A nanobody against a Planctomycetota response regulatory domain

The site on this response regulatory domain-containing protein from Planctomycetota posed a problem of mixed chemistry. Acidic side chains lay beside hydrophobic patches and strand backbone, so a binder had to cover nonpolar surface without leaving charged or polar groups unpartnered. All structures and binding changes described here came from computational prediction, and none was measured.

Target: MNMYNGKVLVAEDNPSNQKLIAILLQRMGLEVILADDGIEAVAQCGEHAFDIILMDMQMPNMNGYDTTRQLRSQGVRTPIIAVTANAMTGDEKKCIDVGCDGYLSKPIDRNKLEDLVSRYLAIQVG

Starting nanobody: QVQLVESGGGLVQAEGSLRLSCLVSGDVSSTAILGWYRQAPGKQREFVARIFSNGNTDYADSVRGRFTISKDNSKKTLYLQMGSLQPEDTAVYYCRLKSSFSYWGQGTQVTVSS

Modelled complex:
Amino acid sequence: MNMYNGKVLVAEDNPSNQKLIAILLQRMGLEVILADDGIEAVAQCGEHAFDIILMDMQMPNMNGYDTTRQLRSQGVRTPIIAVTANAMTGDEKKCIDVGCDGYLSKPIDRNKLEDLVSRYLAIQVG
Amino acid sequence: QVQLVESGGGLVQAEGSLRLSCLVSGDVSSTAILGWYRQAPGKQREFVARIFSNGNTDYADSVRGRFTISKDNSKKTLYLQMGSLQPEDTAVYYCRLKSSFSYWGQGTQVTVSS
Repeated sequence: MNMYNGKVLVAEDNPSNQKLIAILLQRMGLEVILADDGIEAVAQCGEHAFDIILMDMQMPNMNGYDTTRQLRSQGVRTPIIAVTANAMTGDEKKCIDVGCDGYLSKPIDRNKLEDLVSRYLAIQVG
Repeated sequence: QVQLVESGGGLVQAEGSLRLSCLVSGDVSSTAILGWYRQAPGKQREFVARIFSNGNTDYADSVRGRFTISKDNSKKTLYLQMGSLQPEDTAVYYCRLKSSFSYWGQGTQVTVSS
């Protein structure tokens, strides 16, 4: 298993999904910070730098589309990867239109997540 | 490892006030978001208030203007000042800390009588 350097914000309201994603990323050597909704995600990005943001598009209080739009309007250029339980058609374009850089369908698995991480972050050399 | 211990709950008359405390032990990340949640009988646990690392606060609409969240970093304590209490505020109140992991306290009972 490859190890990576980086800090990832995970915006996800479901505790079981948060835990699964956090464990997978931590096993890759990544530091993980959790946000339950878009309000927390915006607050974290205002105070701390991240290398990747995983954004569940369906969150309470402030959904991932509105959150992405707000982060981009505030000048946040961090890669934002949409996480959706998609209907196939139209979801990818909708994510791109609000400023996402990539897209993952649920359920998240280790291979999908590592492929994504490898695109944006450097592998630790042992 | 983080541990959270709530205190300050009790019985109070409507329109009364209470102050809840949550003692935080362990290493607290600079990314930590601290908050209060509550669970009334027969209902799901709901958000009450949270305080971000920079001190900014956010409140549920049902408590905005009546409750104040604050923290004292030197005492490692989170507070919830509850004013103008109503019977519908009756619940078990939980302290929560979230950063790389989510931690919950055991809760403190608040009962508001009419």

Numbering runs sequentially along each chain, without an antibody scheme. Mutations always refer to the binder, and each design was built from and compared with the best design so far.

The first design carried F52->R in CDR2, where the phenylalanine had rested on the target's helical E40 and A43. Introducing it was predicted to lower binding. No reliable pose emerged, suggesting that a flat ring suited this surface better than a flexible cation, despite the nearby acid.

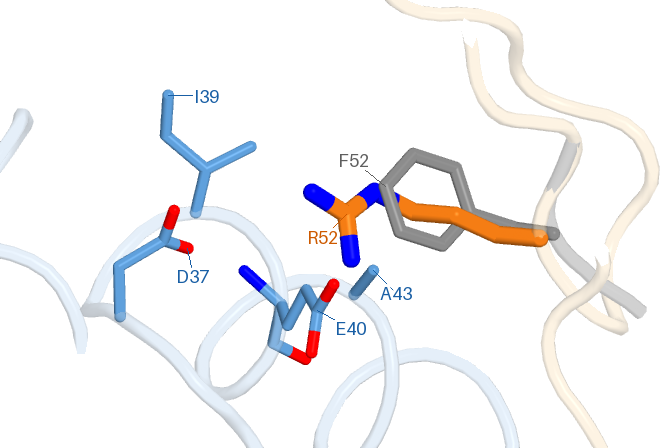
F52->R laid onto the earlier pose near target E40 and A43, with the old side chain gray, the new one orange and target residues blue. Each close-up shows one of several predicted models, with close polar atoms joined by dashes; the text goes by what most predictions agree on, which may be fewer bonds.

S53->Y changed a serine that grazed target E47 and H48. With it, the binder appeared to bind less tightly in the model. Its placement was uncertain, perhaps because the ring needed more room.

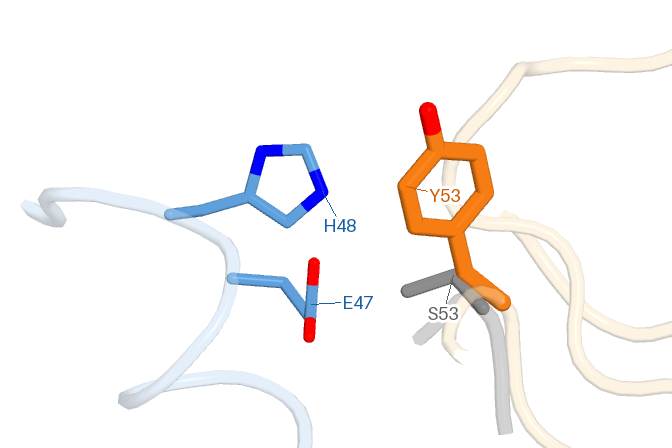
S53->Y beside target E47 and H48.

T31->G removed a CDR1 side chain that lay against target I33 and H48, at a residue whose backbone hydrogen-bonded to target Q44. The variant was predicted to be less able to bind. It had no dependable pose, and glycine probably both gave up packing and loosened the loop.

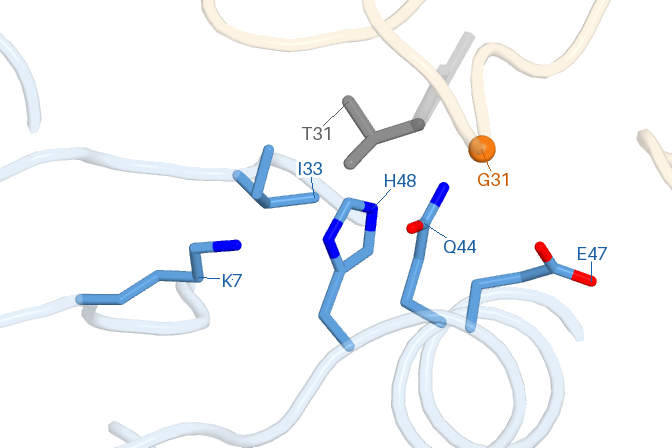
T31->G with target I33, Q44 and H48.

N54->K replaced a CDR2 asparagine that touched and hydrogen-bonded to target E47. Its predicted effect was to improve binding, and it was carried forward. Lysine still lay against E47, without that hydrogen bond. No salt bridge appeared, though a positive charge plausibly suited the acidic surroundings.

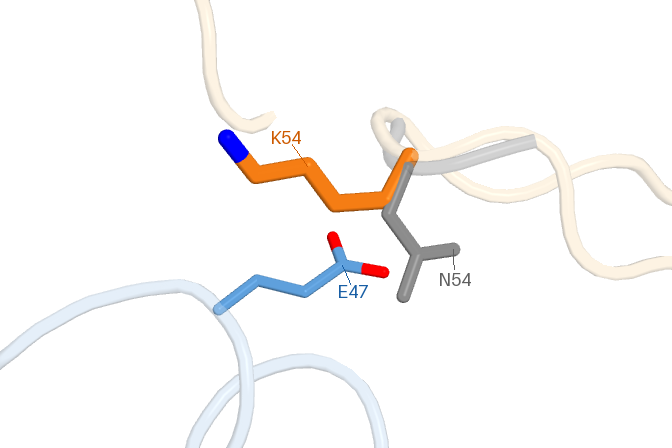
N54->K beside target E47.

The next design paired the reversion K54->N, beside target E47, with K98->Q in CDR3. K98 had contacted target L34 and formed salt bridges with D36 and E40. Introducing both was expected to lower binding sharply. No convincing pose remained. Since the starting design had docked with N54, losing the charge of K98 probably contributed.

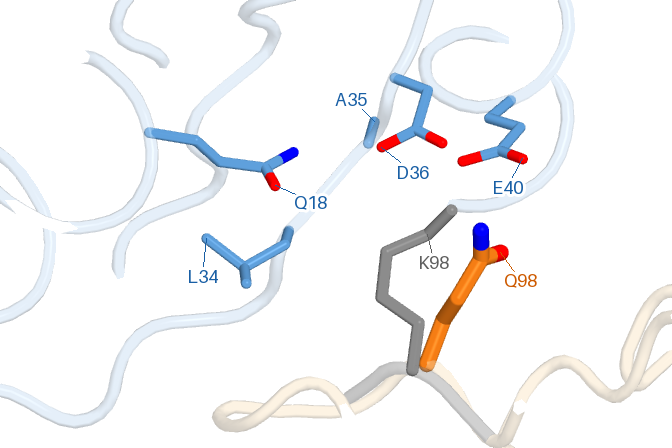
K98->Q laid onto the earlier pose near target L34, D36 and E40.

S99->T altered a CDR3 residue joined backbone to backbone with the target strand at L34. With it, the binder appeared to bind far less tightly in the prediction. The complex could not be placed reliably. Threonine can make the same backbone bond, so the contacts did not explain the loss.

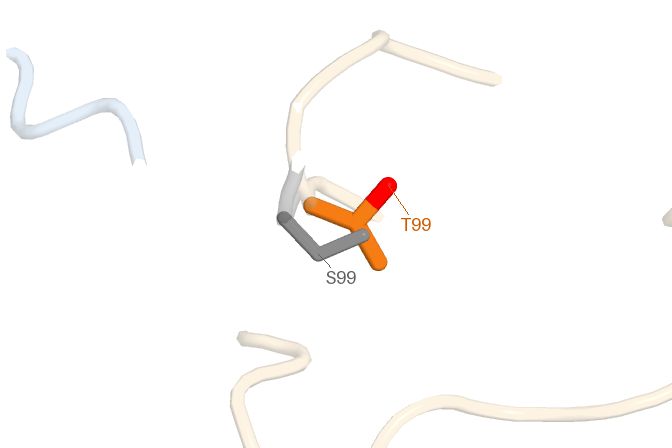
S99->T, with no target residue close enough to draw.

S53->V and S99->D came together. S53 by then hydrogen-bonded to target E47 and H48, while S99 paired with target L34. The variant was predicted to be much less able to bind, and lacked a trustworthy pose. Valine had no hydroxyl and aspartate brought negative charge toward an acidic site, so either could have been responsible.

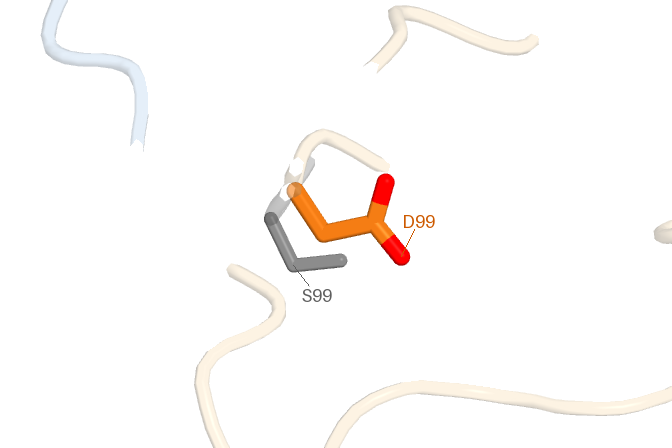
S99->D, with no target residue within drawing range.

T31->Y enlarged the threonine lying against target I33 and H48. The computed effect was a large improvement in binding, and the mutation was kept. Tyrosine preserved those contacts and the backbone bond to target Q44, reached target F50 and K7, and hydrogen-bonded to K7. Its ring apparently covered a patch that threonine only partly reached, with the hydroxyl at the polar edge.

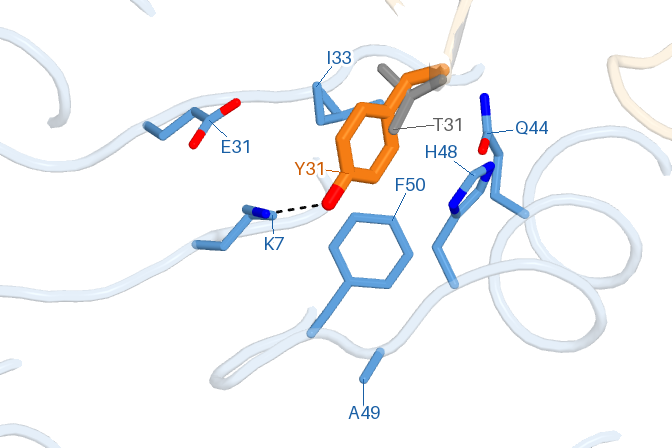
T31->Y with target K7, I33, H48 and F50.

R50->N was combined with S99->L. In CDR2, R50 had formed salt bridges with target D37 and E40 and touched I39, while S99 held the backbone bond to target L34. Introducing the pair was predicted to lower binding greatly. No firm pose was found. Lost charge pairing and added bulk at 99 were both plausible causes.

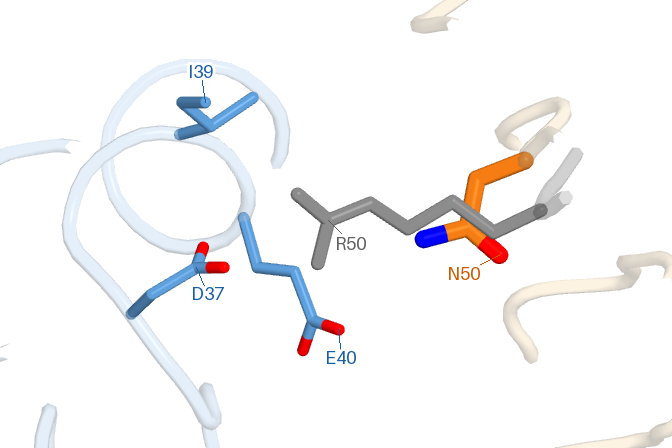
R50->N near target D37, I39 and E40.

Y31->I and S53->I replaced the tyrosine spanning target K7, I33, H48 and F50 and the serine bonded to target E47. With both, the modelled binder appeared to bind far less tightly. Its position was unresolved. Neither isoleucine could offer a side-chain hydrogen bond, but their effects could not be separated.

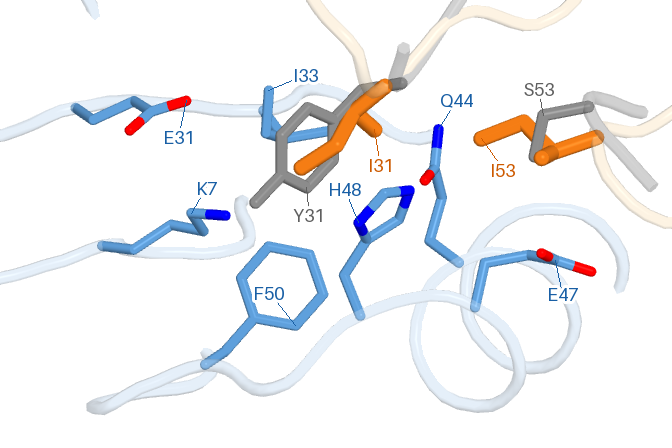
Y31->I and S53->I with target K7, I33, E47, H48 and F50.

K54->R and D58->M changed CDR2 residues that respectively rested on target E47 and brushed target I39. The variant was expected to be far less able to bind. Yet arginine stayed against E47 and hydrogen-bonded to its backbone, and methionine settled on I39. These contacts did not account for the drop.

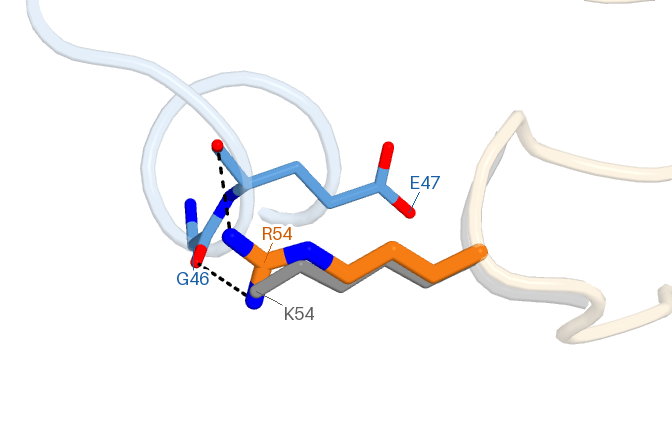
K54->R near target G46 and E47.

S100->T and F101->W changed neighbours in CDR3. The serine had hydrogen-bonded to the backbone of target V32, and the phenylalanine had only skimmed target L34. Their joint predicted effect was to improve binding, and both were retained. Threonine kept the bond and added packing on V32, while tryptophan lay on the target helix at K19 and A22. Binder K98 also traded packing on L34 for a hydrogen bond to its backbone. Broader nonpolar contact probably helped, though neither mutation could be credited alone.

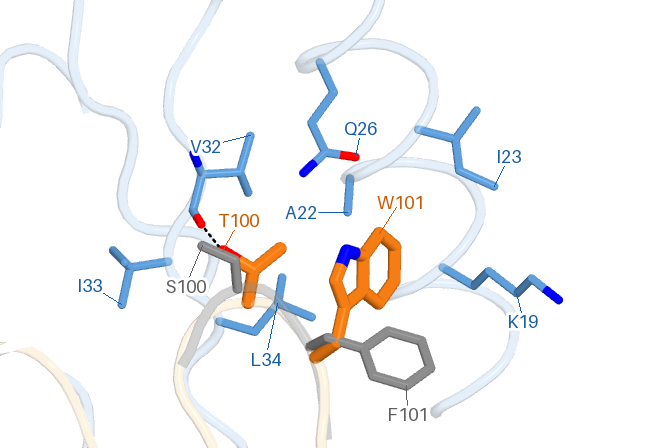
S100->T and F101->W with target K19, A22, V32 and L34.

D58->A shortened the aspartate at the edge of target I39. Introducing it was predicted to lower binding. Alanine made no lasting target contact, but so faint an original contact hardly explained the result. Aspartate may have supported the binder's own structure.

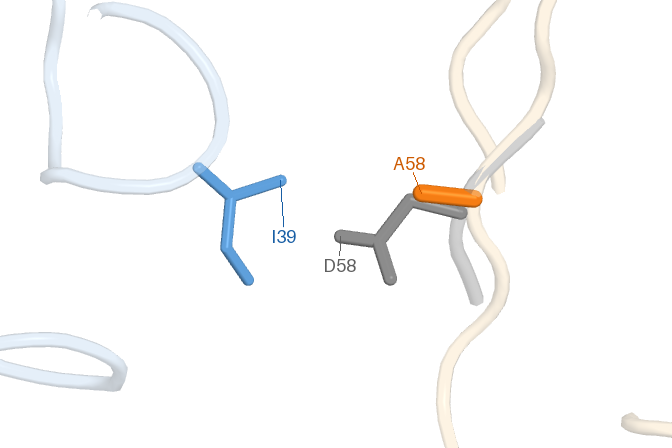
D58->A near target I39.

K98->I replaced the lysine that formed salt bridges with target D36 and E40 and bonded to the L34 backbone. With it, the binder appeared to bind less tightly in the model. Isoleucine lay against target L34, A35 and D36, and binder Y37 and R96 gained hydrogen bonds to target D36 and Q18, respectively. However, binder S30 lost its backbone bond to target H48, and T100 let go of target V32. The new contacts apparently could not replace a cation between the acids.

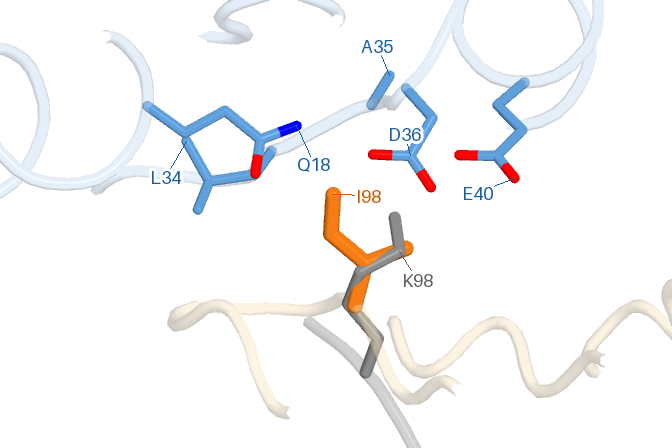
K98->I with target L34, A35, D36 and E40.

Y31->Q removed the ring that covered target I33, H48 and F50 and bonded to K7. The variant was predicted to be much less able to bind. Glutamine kept I33, H48 and the backbone bond to Q44 but missed K7 and F50. Binder S30 also lost its bond to H48, and T100 its packing on target V32. This supported the inference that tyrosine's reach and aromatic surface mattered.

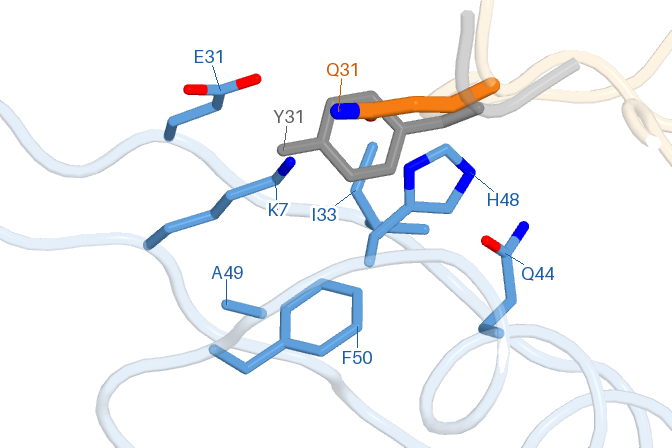
Y31->Q with target K7, I33, H48 and F50.

I33->T and D58->F changed the CDR1 isoleucine resting on target E40 and Q44 and the aspartate grazing target I39. Their computed effect was to reduce binding greatly. Threonine hydrogen-bonded to Q44 and phenylalanine contacted I39, but the isoleucine's packing vanished, as did that of binder R50 on E40 and T100 on target V32. A looser fit seemed likely, with either mutation a possible cause.

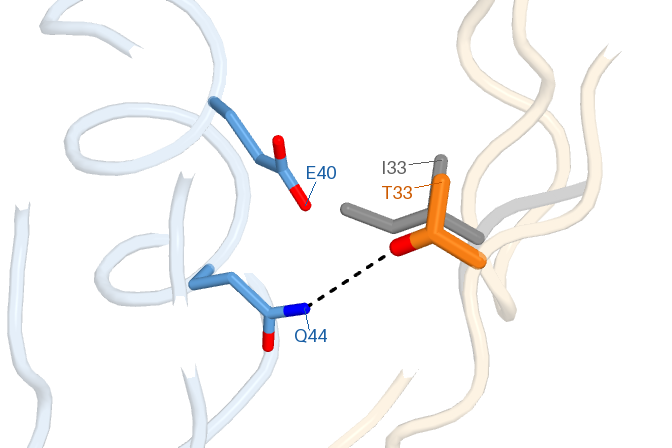
I33->T beside target E40 and Q44.

S53->T added a methyl group to the serine hydrogen-bonded to target E47. Introducing it was predicted to lower binding. The bond survived, so the contacts gave no explanation. Limited room would fit both this result and that for tyrosine.

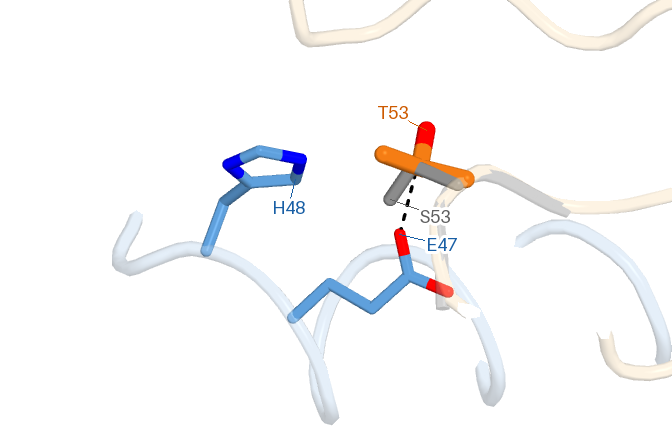
S53->T beside target E47 and H48.

The best design overall carried T31->Y, N54->K, S100->T and F101->W. It was predicted to bind far better than the starting nanobody, with moderate confidence in the modelled interface.

Final nanobody: QVQLVESGGGLVQAEGSLRLSCLVSGDVSSYAILGWYRQAPGKQREFVARIFSKGNTDYADSVRGRFTISKDNSKKTLYLQMGSLQPEDTAVYYCRLKSTWSYWGQGTQVTVSS

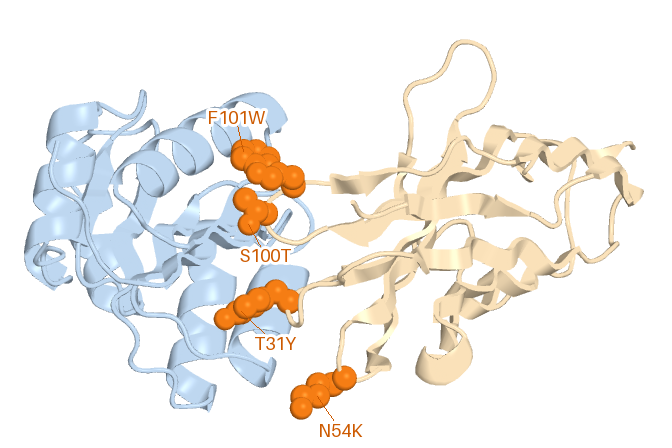
The final complex, with the target pale blue, the binder pale orange and side chains that differ from the start as orange spheres.

The predictions favored positive charge facing the target's acids, with binder R50 at D37 and E40, R96 at D36, K98 between D36 and E40, and K54 beside E47. They also favored aromatic cover, with binder Y31 over target I33, H48 and F50 and bonded to K7, and binder F52 on target E40 and A43, with binder I33 packed nearby. Serine was preferred at binder position 53, beside target E47, and at 99, whose backbone paired with target L34. T100 on target V32 and W101 on target K19 and A22 were favored as a pair.

The predictions argued against removing the charge at binder position 98, replacing the rings at 31 or 52, or enlarging either serine even by a methyl group. Every design that replaced D58 also fared worse, although only alanine was tested alone.